The target is a glycosyltransferase subfamily 4-like N-terminal domain-containing protein, possibly one domain of it: MSLVLFLSAPFESDVQPNLGLASELITRGEKVTFFSSDEFKQPIEEIGADFKAYNKDLDVFGKVKDTGKPKPGLITALLEPMKFIDDIVVQIRGLKFDYAVFSPSYPYANIISQLLGIPQTALGVSN

The starting binder is an antibody Fv, the variable domains of a heavy chain (HC) and a light chain (LC): VH: QVQLVQSGAEVKKPGASVKVSCKAFGYTFLRHAIHWVRQAPGQGLEWVGWIIPNSGNANYAQKFQGRVTMTRDTSISTAYMELSRLRSDDTAVYYCARPGSYTVGLGIWGQGTMVTVSS VL: DIQMTQSPSSVSASVGDRVTIACRASESISRALNWYQQRPGKAPQLLIYAASNLHSGVPSRFSGSGSGTDFTLTINSLQPEDFATYYCQQYYSSPRTFGGGTKLEIK

Co-folded model of the target and the binder:
Amino acid sequence: MSLVLFLSAPFESDVQPNLGLASELITRGEKVTFFSSDEFKQPIEEIGADFKAYNKDLDVFGKVKDTGKPKPGLITALLEPMKFIDDIVVQIRGLKFDYAVFSPSYPYANIISQLLGIPQTALGVSN
Amino acid sequence: QVQLVQSGAEVKKPGASVKVSCKAFGYTFLRHAIHWVRQAPGQGLEWVGWIIPNSGNANYAQKFQGRVTMTRDTSISTAYMELSRLRSDDTAVYYCARPGSYTVGLGIWGQGTMVTVSS
Amino acid sequence: DIQMTQSPSSVSASVGDRVTIACRASESISRALNWYQQRPGKAPQLLIYAASNLHSGVPSRFSGSGSGTDFTLTINSLQPEDFATYYCQQYYSSPRTFGGGTKLEIK
């Protein structure tokens, strides 16, 4: 019985393929923890996965509507990725995952894999 | 062909219970939640709840909490909804439905089961 | 519970017309909204999921838009088979709730 981490960008095009794969794994008896945003909570729980939400205040996926605000400066741009990664790590504290599945072009996938001690050859990431 | 086939119409007295069945065909029953939705005559749609066939875990709308039980038999790919302590305002068509393959929306619906509660 | 308000409750239109149906949520549901069509005597059928995505087999004359609290279903070039009742449904939180429906009738 494996414990699998799904890290999906919160868009239908990224979540839907990962729901299909996660559902298959769960049917085979694996446990899945699945990160996305709140609008995907119900469909994720419907396949039997444990849903976790990204911090709404961190916009590493570019979902924020245009507010006319200037883009963050260099120091802020460096801190936001660290806070994003830290939020994930805090939420999964005490869990040991056998591998991770990332949606395509997931931000910081290589860094996250290294920090969590998860194999870098997980699916869905391309340079 | 993917389909959901429901049990036949039921007539019940107030205070009784009804158990409606929903048999799945053409797909792996364990992969998709089964939702239950009802529609009183001439009225709109009302969500009752859902069951995850793999685990048997169910989630019910608060309005039905304590009166509804959703179960399944995985050996025959069948979901059930049981509603107890029936009242006349429980008269409705009861549908089972599942999500479509790529969607969060209910893409596959049973034909509906009319449940009539009359004294 | 999140309340879903549809308007209008009924509309009369002719074949070839453009029809717009509105759905408003009592609180933000992001894009967690589906649209269903129900023909008389039939089970509902999914048209649109996640506010704007056409379900498989749905004609391109149907489109959905909106996010947050305000959503619309648009039918371009109305066809005879489109005369039905339309329901929105939020799935952002439990219980899933439907709008009251919009009956589309032939003029």

The site is mostly helical and rich in acidic side chains. At the start, the HC reaches target Gln16, Ser23, Glu24 and Glu45, the LC reaches Glu12, Asp38 and Glu39, and both meet Pro43 and Glu46. Binder residues are labelled HC or LC, and unlabelled residues belong to the target. Numbering runs sequentially along each chain, without an antibody scheme. All structures and outcomes here are computed predictions, untested by experiment.

The first step is HC R31L, in CDR-H1, and the predicted interface is far better than that of the start. HC Arg31 forms a salt bridge with Glu24 and a backbone hydrogen bond to Ser23. Leucine keeps the hydrogen bond and trades the salt bridge for packing against Ser23, Glu24 and Thr27. Elsewhere, HC Ile52 gains contact with Glu46 and HC Asn54 with Thr27, while HC Trp50 loses Glu45. This helical surface seems to reward a snug nonpolar side chain more than an exposed charge pair. The variant becomes the working design, the best so far and the base for further replacements.

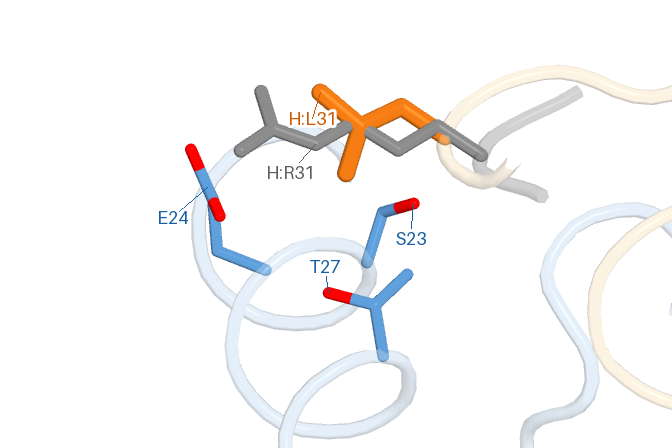
HC R31L, with the old side chain in gray, the new one in orange, and target Ser23, Glu24 and Thr27 in blue. In every panel, a dashed line is a polar contact in that particular model; the text follows the consensus of the predictions, so the two can differ.

Next comes HC A58T/T103G, and its computed affinity improves on the working design. HC position 58, in CDR-H2, makes no lasting target contact with either residue. In CDR-H3, HC Thr103 has a backbone hydrogen bond to Gln16, whereas glycine only grazes Pro43. The contacts do not explain the gain, and neither replacement can take the credit alone. Both are carried forward.

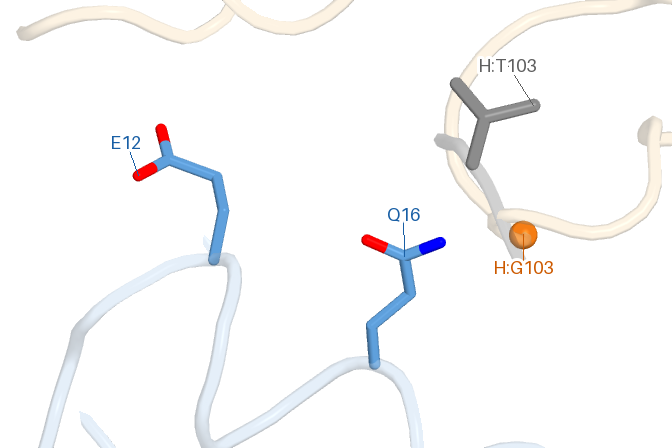
HC T103G, shown with target Glu12 and Gln16.

HC I52R/LC S94Y is predicted to make the binder hold the target less tightly. HC Ile52 rests against Glu46, and arginine extends that contact to Ile47 and Gly48. In CDR-L3, tyrosine packs against Gln42, which LC Ser94 only skims. LC Tyr91 and LC Ser93 also gain backbone hydrogen bonds to Gln42, and LC Ala32 meets Glu39. More contacts need not mean a better interface, and these leave the decline unexplained. Neither replacement is kept.

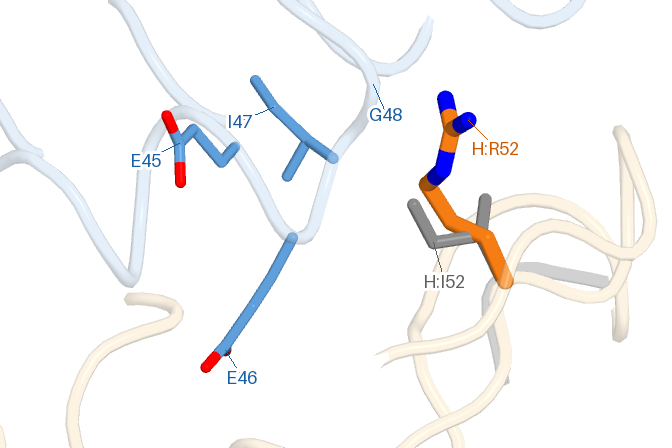
HC I52R beside target Glu45, Glu46, Ile47 and Gly48.

With HC L31F/LC A50N, modelled binding drops. HC Phe31 keeps the backbone hydrogen bond and the contacts with Glu24 and Thr27, but loses leucine's packing against Ser23. In CDR-L2, LC Ala50 sits against Glu12, while asparagine only brushes Glu12 and Glu39. A rigid ring may fit the helix less well, or a polar amide may spoil a small, close contact, and this step cannot separate the two. The working design stands.

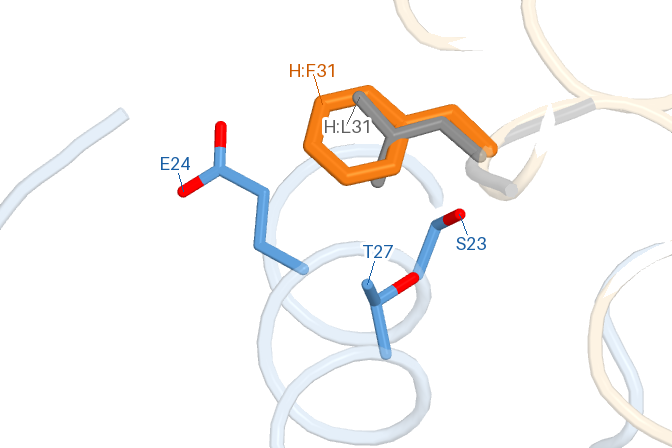
HC L31F with target Ser23, Glu24 and Thr27.

HC L31T, on its own, makes for a far worse binder in the prediction. The backbone hydrogen bond to Ser23 survives, but threonine packs only against Thr27, giving up Ser23 and Glu24. Arginine, leucine, phenylalanine and threonine all make that hydrogen bond, so the difference probably lies in side-chain fit. Threonine is shorter and more polar than leucine, the only one of them to pack against all three target residues. Leucine stays.

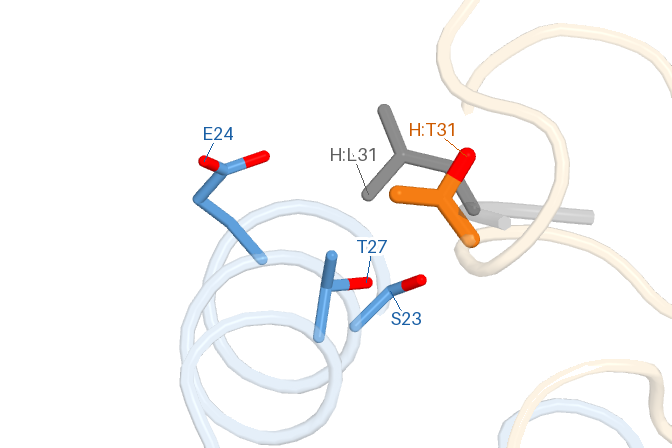
HC L31T facing target Ser23, Glu24 and Thr27.

The next step evaluates HC N54L/LC R96Y, which is expected to bind far more weakly than the working design. Beforehand, HC Asn54 lies against Thr27 and LC Arg96 forms a salt bridge with Glu46. The variant cannot be placed reliably on the target, so there are no new contacts to read. Losing the charge pair is a plausible cause, but the CDR-H2 change could matter too. Both are set aside.

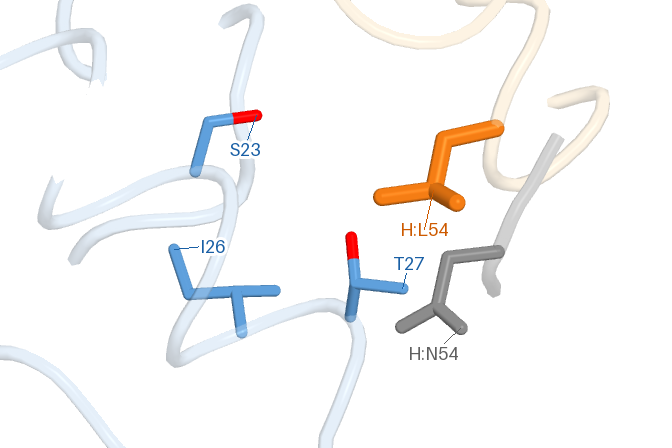
HC N54L near target Ser23, Ile26 and Thr27.

For LC S93D/R96L, the modelled interface is far worse. LC position 93 makes only glancing contact with Gln42 as either serine or aspartate. LC Leu96 packs against Gln42 but cannot replace arginine's salt bridge to Glu46. Together the replacements remove a positive charge and add a negative one near an acidic surface, which is probably unfavorable. Both variants lacking LC Arg96 fare badly, suggesting that it matters, although neither isolates it. The pair is dropped.

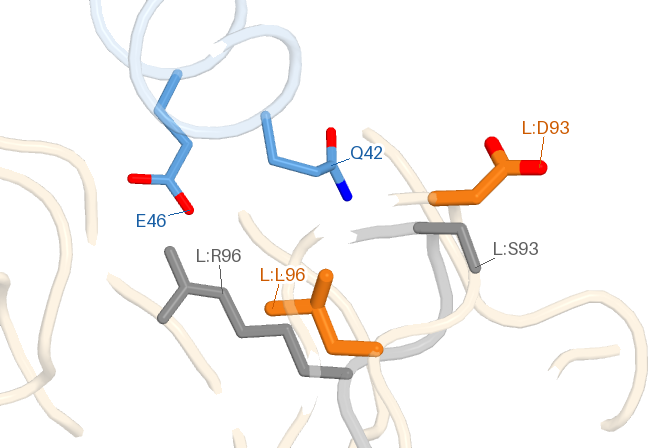
LC S93D/R96L with target Gln42 and Glu46.

HC N57K has a computed affinity about on par with the working design. Neither asparagine nor lysine makes sustained contact with the target from this CDR-H2 position. Added positive charge seems to offer little without a partner, even against an acidic site. The working design keeps asparagine.

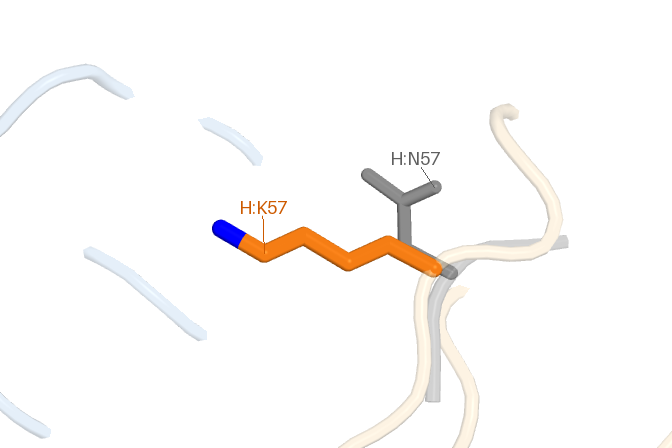
HC N57K, with no target residue close enough to draw.

HC N54D is predicted to loosen the binder's hold greatly. HC Asn54 packs against Thr27, while the aspartate variant has no trustworthy bound arrangement. The two side chains are nearly the same size, so the likely cause is chemical: a neutral amide that can donate hydrogen bonds becomes a negative carboxylate approaching an acidic target. The replacement is not kept.

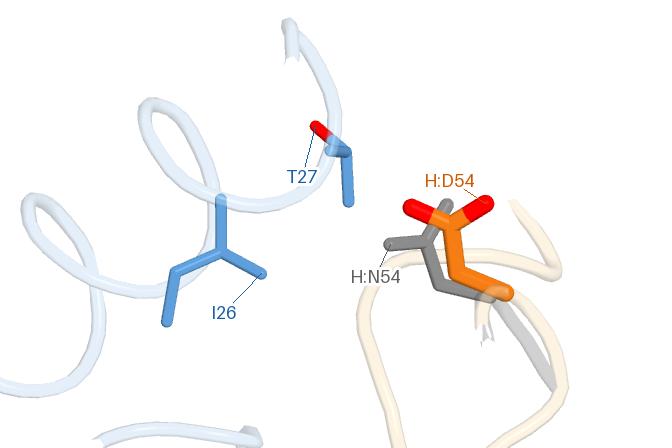
HC N54D laid onto the earlier design's pose, with target Ile26 and Thr27.

Given HC V104F, in CDR-H3, predicted binding rises. Valine reaches only Pro43. Phenylalanine keeps that contact and adds Glu12, Val15, Gln16, Leu19 and Phe40. The larger ring appears to fill a partly hydrophobic pocket between two helical stretches, covering nonpolar surface beyond valine's reach. HC Phe104 joins the working design.

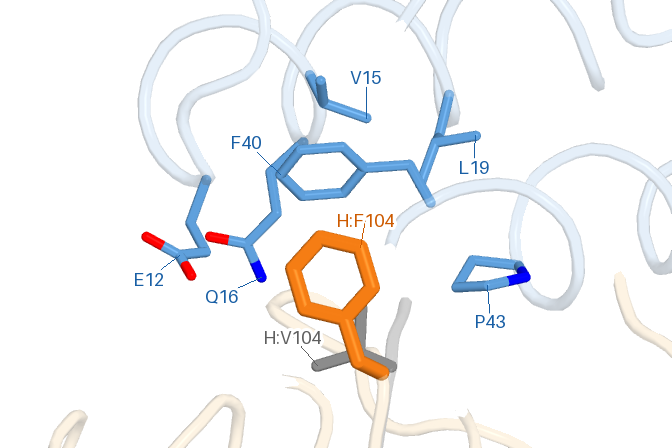
HC V104F among target Glu12, Val15, Gln16, Leu19, Phe40 and Pro43.

HC L31T/F104I makes for a worse binder in the model. HC Thr31 again loses packing against Ser23 and Glu24. HC Ile104 retains Gln16, Leu19, Phe40 and Pro43, but lacks the ring's contacts with Glu12 and Val15. Since the threonine replacement is harmful by itself in an earlier step, the decline cannot be pinned on isoleucine. Neither is carried forward.

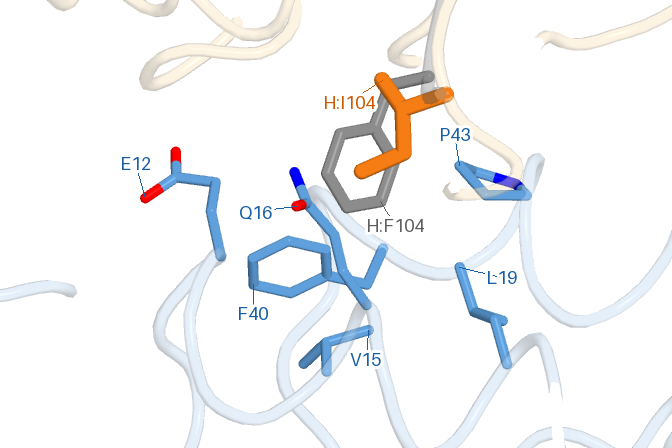
HC F104I with target Glu12, Val15, Gln16, Leu19, Phe40 and Pro43.

Another step evaluates HC H32Y/N57K, which is expected to bind about as strongly as the working design. Neither position holds a steady contact with the target before or after, which fits the outcome. HC position 32 adjoins the sensitive HC Leu31, a reminder that neighbors in a loop can have very different roles. The working design is unchanged.

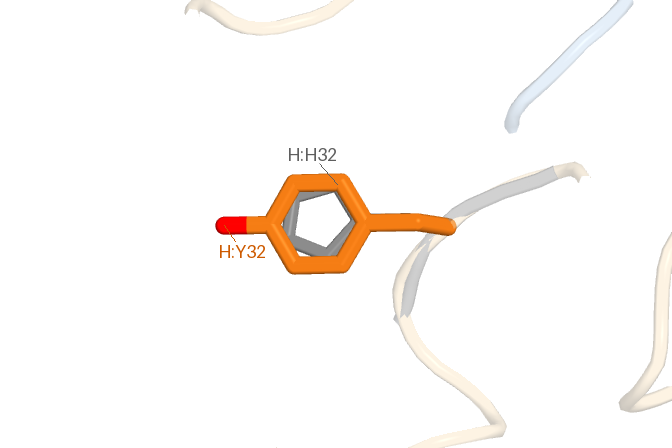
HC H32Y, with no target residue near enough to be shown.

With HC G103T, the predicted interface is roughly equal to that of the working design. HC Gly103 now has no stable target contact, and the restored threonine only brushes Gln16. Glycine therefore seems dispensable alongside HC Phe104. This does not settle which half of HC A58T/T103G helps, because that comparison has valine next door. Glycine remains.

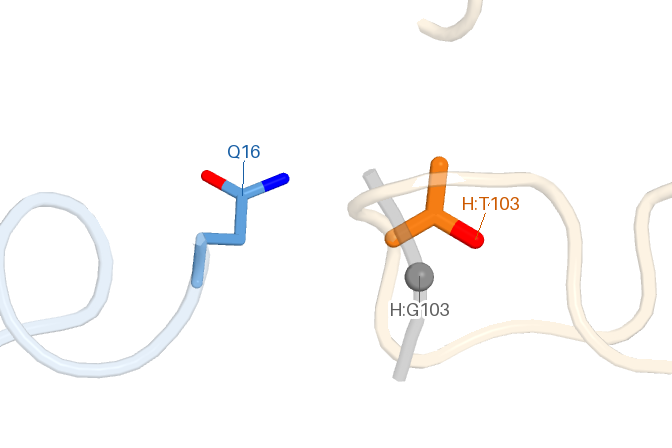
HC G103T beside target Gln16.

HC N54S/F104R is predicted to leave the binder sticking about as tightly as before. HC Asn54 by now only grazes Ile26 and Thr27, and serine grazes Ile26 alone. HC Arg104 gives up most of the ring's packing, keeps Gln16 and forms a salt bridge with Glu12, while LC Arg31 loses its own bridge to that residue. HC Ser101 gains a hydrogen bond to Gln16, HC Tyr102 meets Ser23, and HC Trp50 regains Glu45. These new contacts may offset the lost ones, though neither replacement is tested alone. The pair is not adopted.

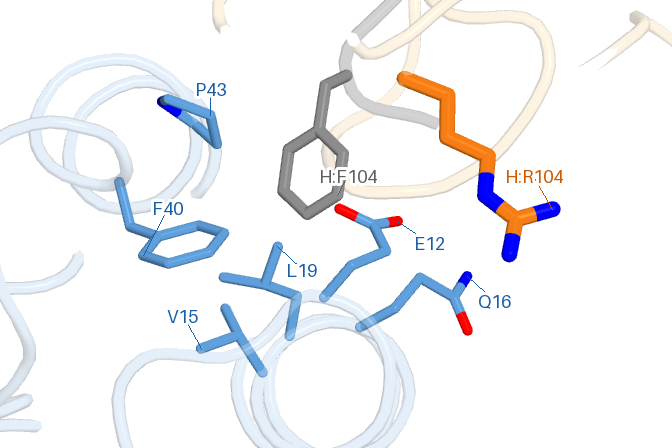
HC F104R among target Glu12, Val15, Gln16, Leu19, Phe40 and Pro43.

The best design in the series carries HC R31L/A58T/T103G/V104F, has a confidently modelled interface, and is predicted to bind far better than the start: VH: QVQLVQSGAEVKKPGASVKVSCKAFGYTFLLHAIHWVRQAPGQGLEWVGWIIPNSGNTNYAQKFQGRVTMTRDTSISTAYMELSRLRSDDTAVYYCARPGSYGFGLGIWGQGTMVTVSS VL: DIQMTQSPSSVSASVGDRVTIACRASESISRALNWYQQRPGKAPQLLIYAASNLHSGVPSRFSGSGSGTDFTLTINSLQPEDFATYYCQQYYSSPRTFGGGTKLEIK

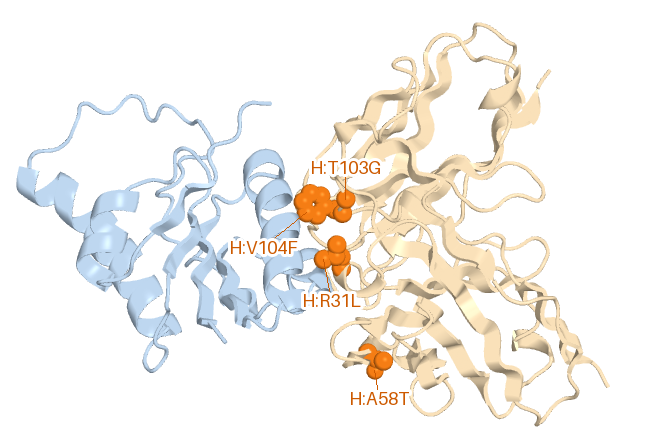
The whole final complex, with the target in pale blue, the binder in pale orange, and side chains that differ from the start as orange spheres.

For this target, the predictions favor close packing at two HC positions. HC position 31 does best with leucine, which lies across Ser23, Glu24 and Thr27. HC position 104 does better with phenylalanine than valine, apparently by reaching Val15, Leu19 and Phe40 as well as Pro43. Arginine there, paired with HC Ser54, gives a comparable result through different contacts.

Around these, the favored design supplies partners for the target's polar and acidic groups. Glu46 takes a salt bridge from LC Arg96 and a hydrogen bond from HC His35, with HC Ala33, HC Trp50 and HC Ile52 packed around it. LC Arg31 pairs with Glu12, LC Ser30 hydrogen-bonds to Glu39 and LC Tyr49 to Gln16, while LC Tyr91 covers Pro43 and LC Tyr92 covers Asp38 and Glu39.

The predictions argue against threonine or arginine at HC position 31, against aspartate at HC position 54 and, on the evidence of paired replacements, against removing LC Arg96 or enlarging HC Ile52 and LC Ser94 together. The replacements tried at HC positions 32 and 57, which make no steady contact with the target, offer little either way.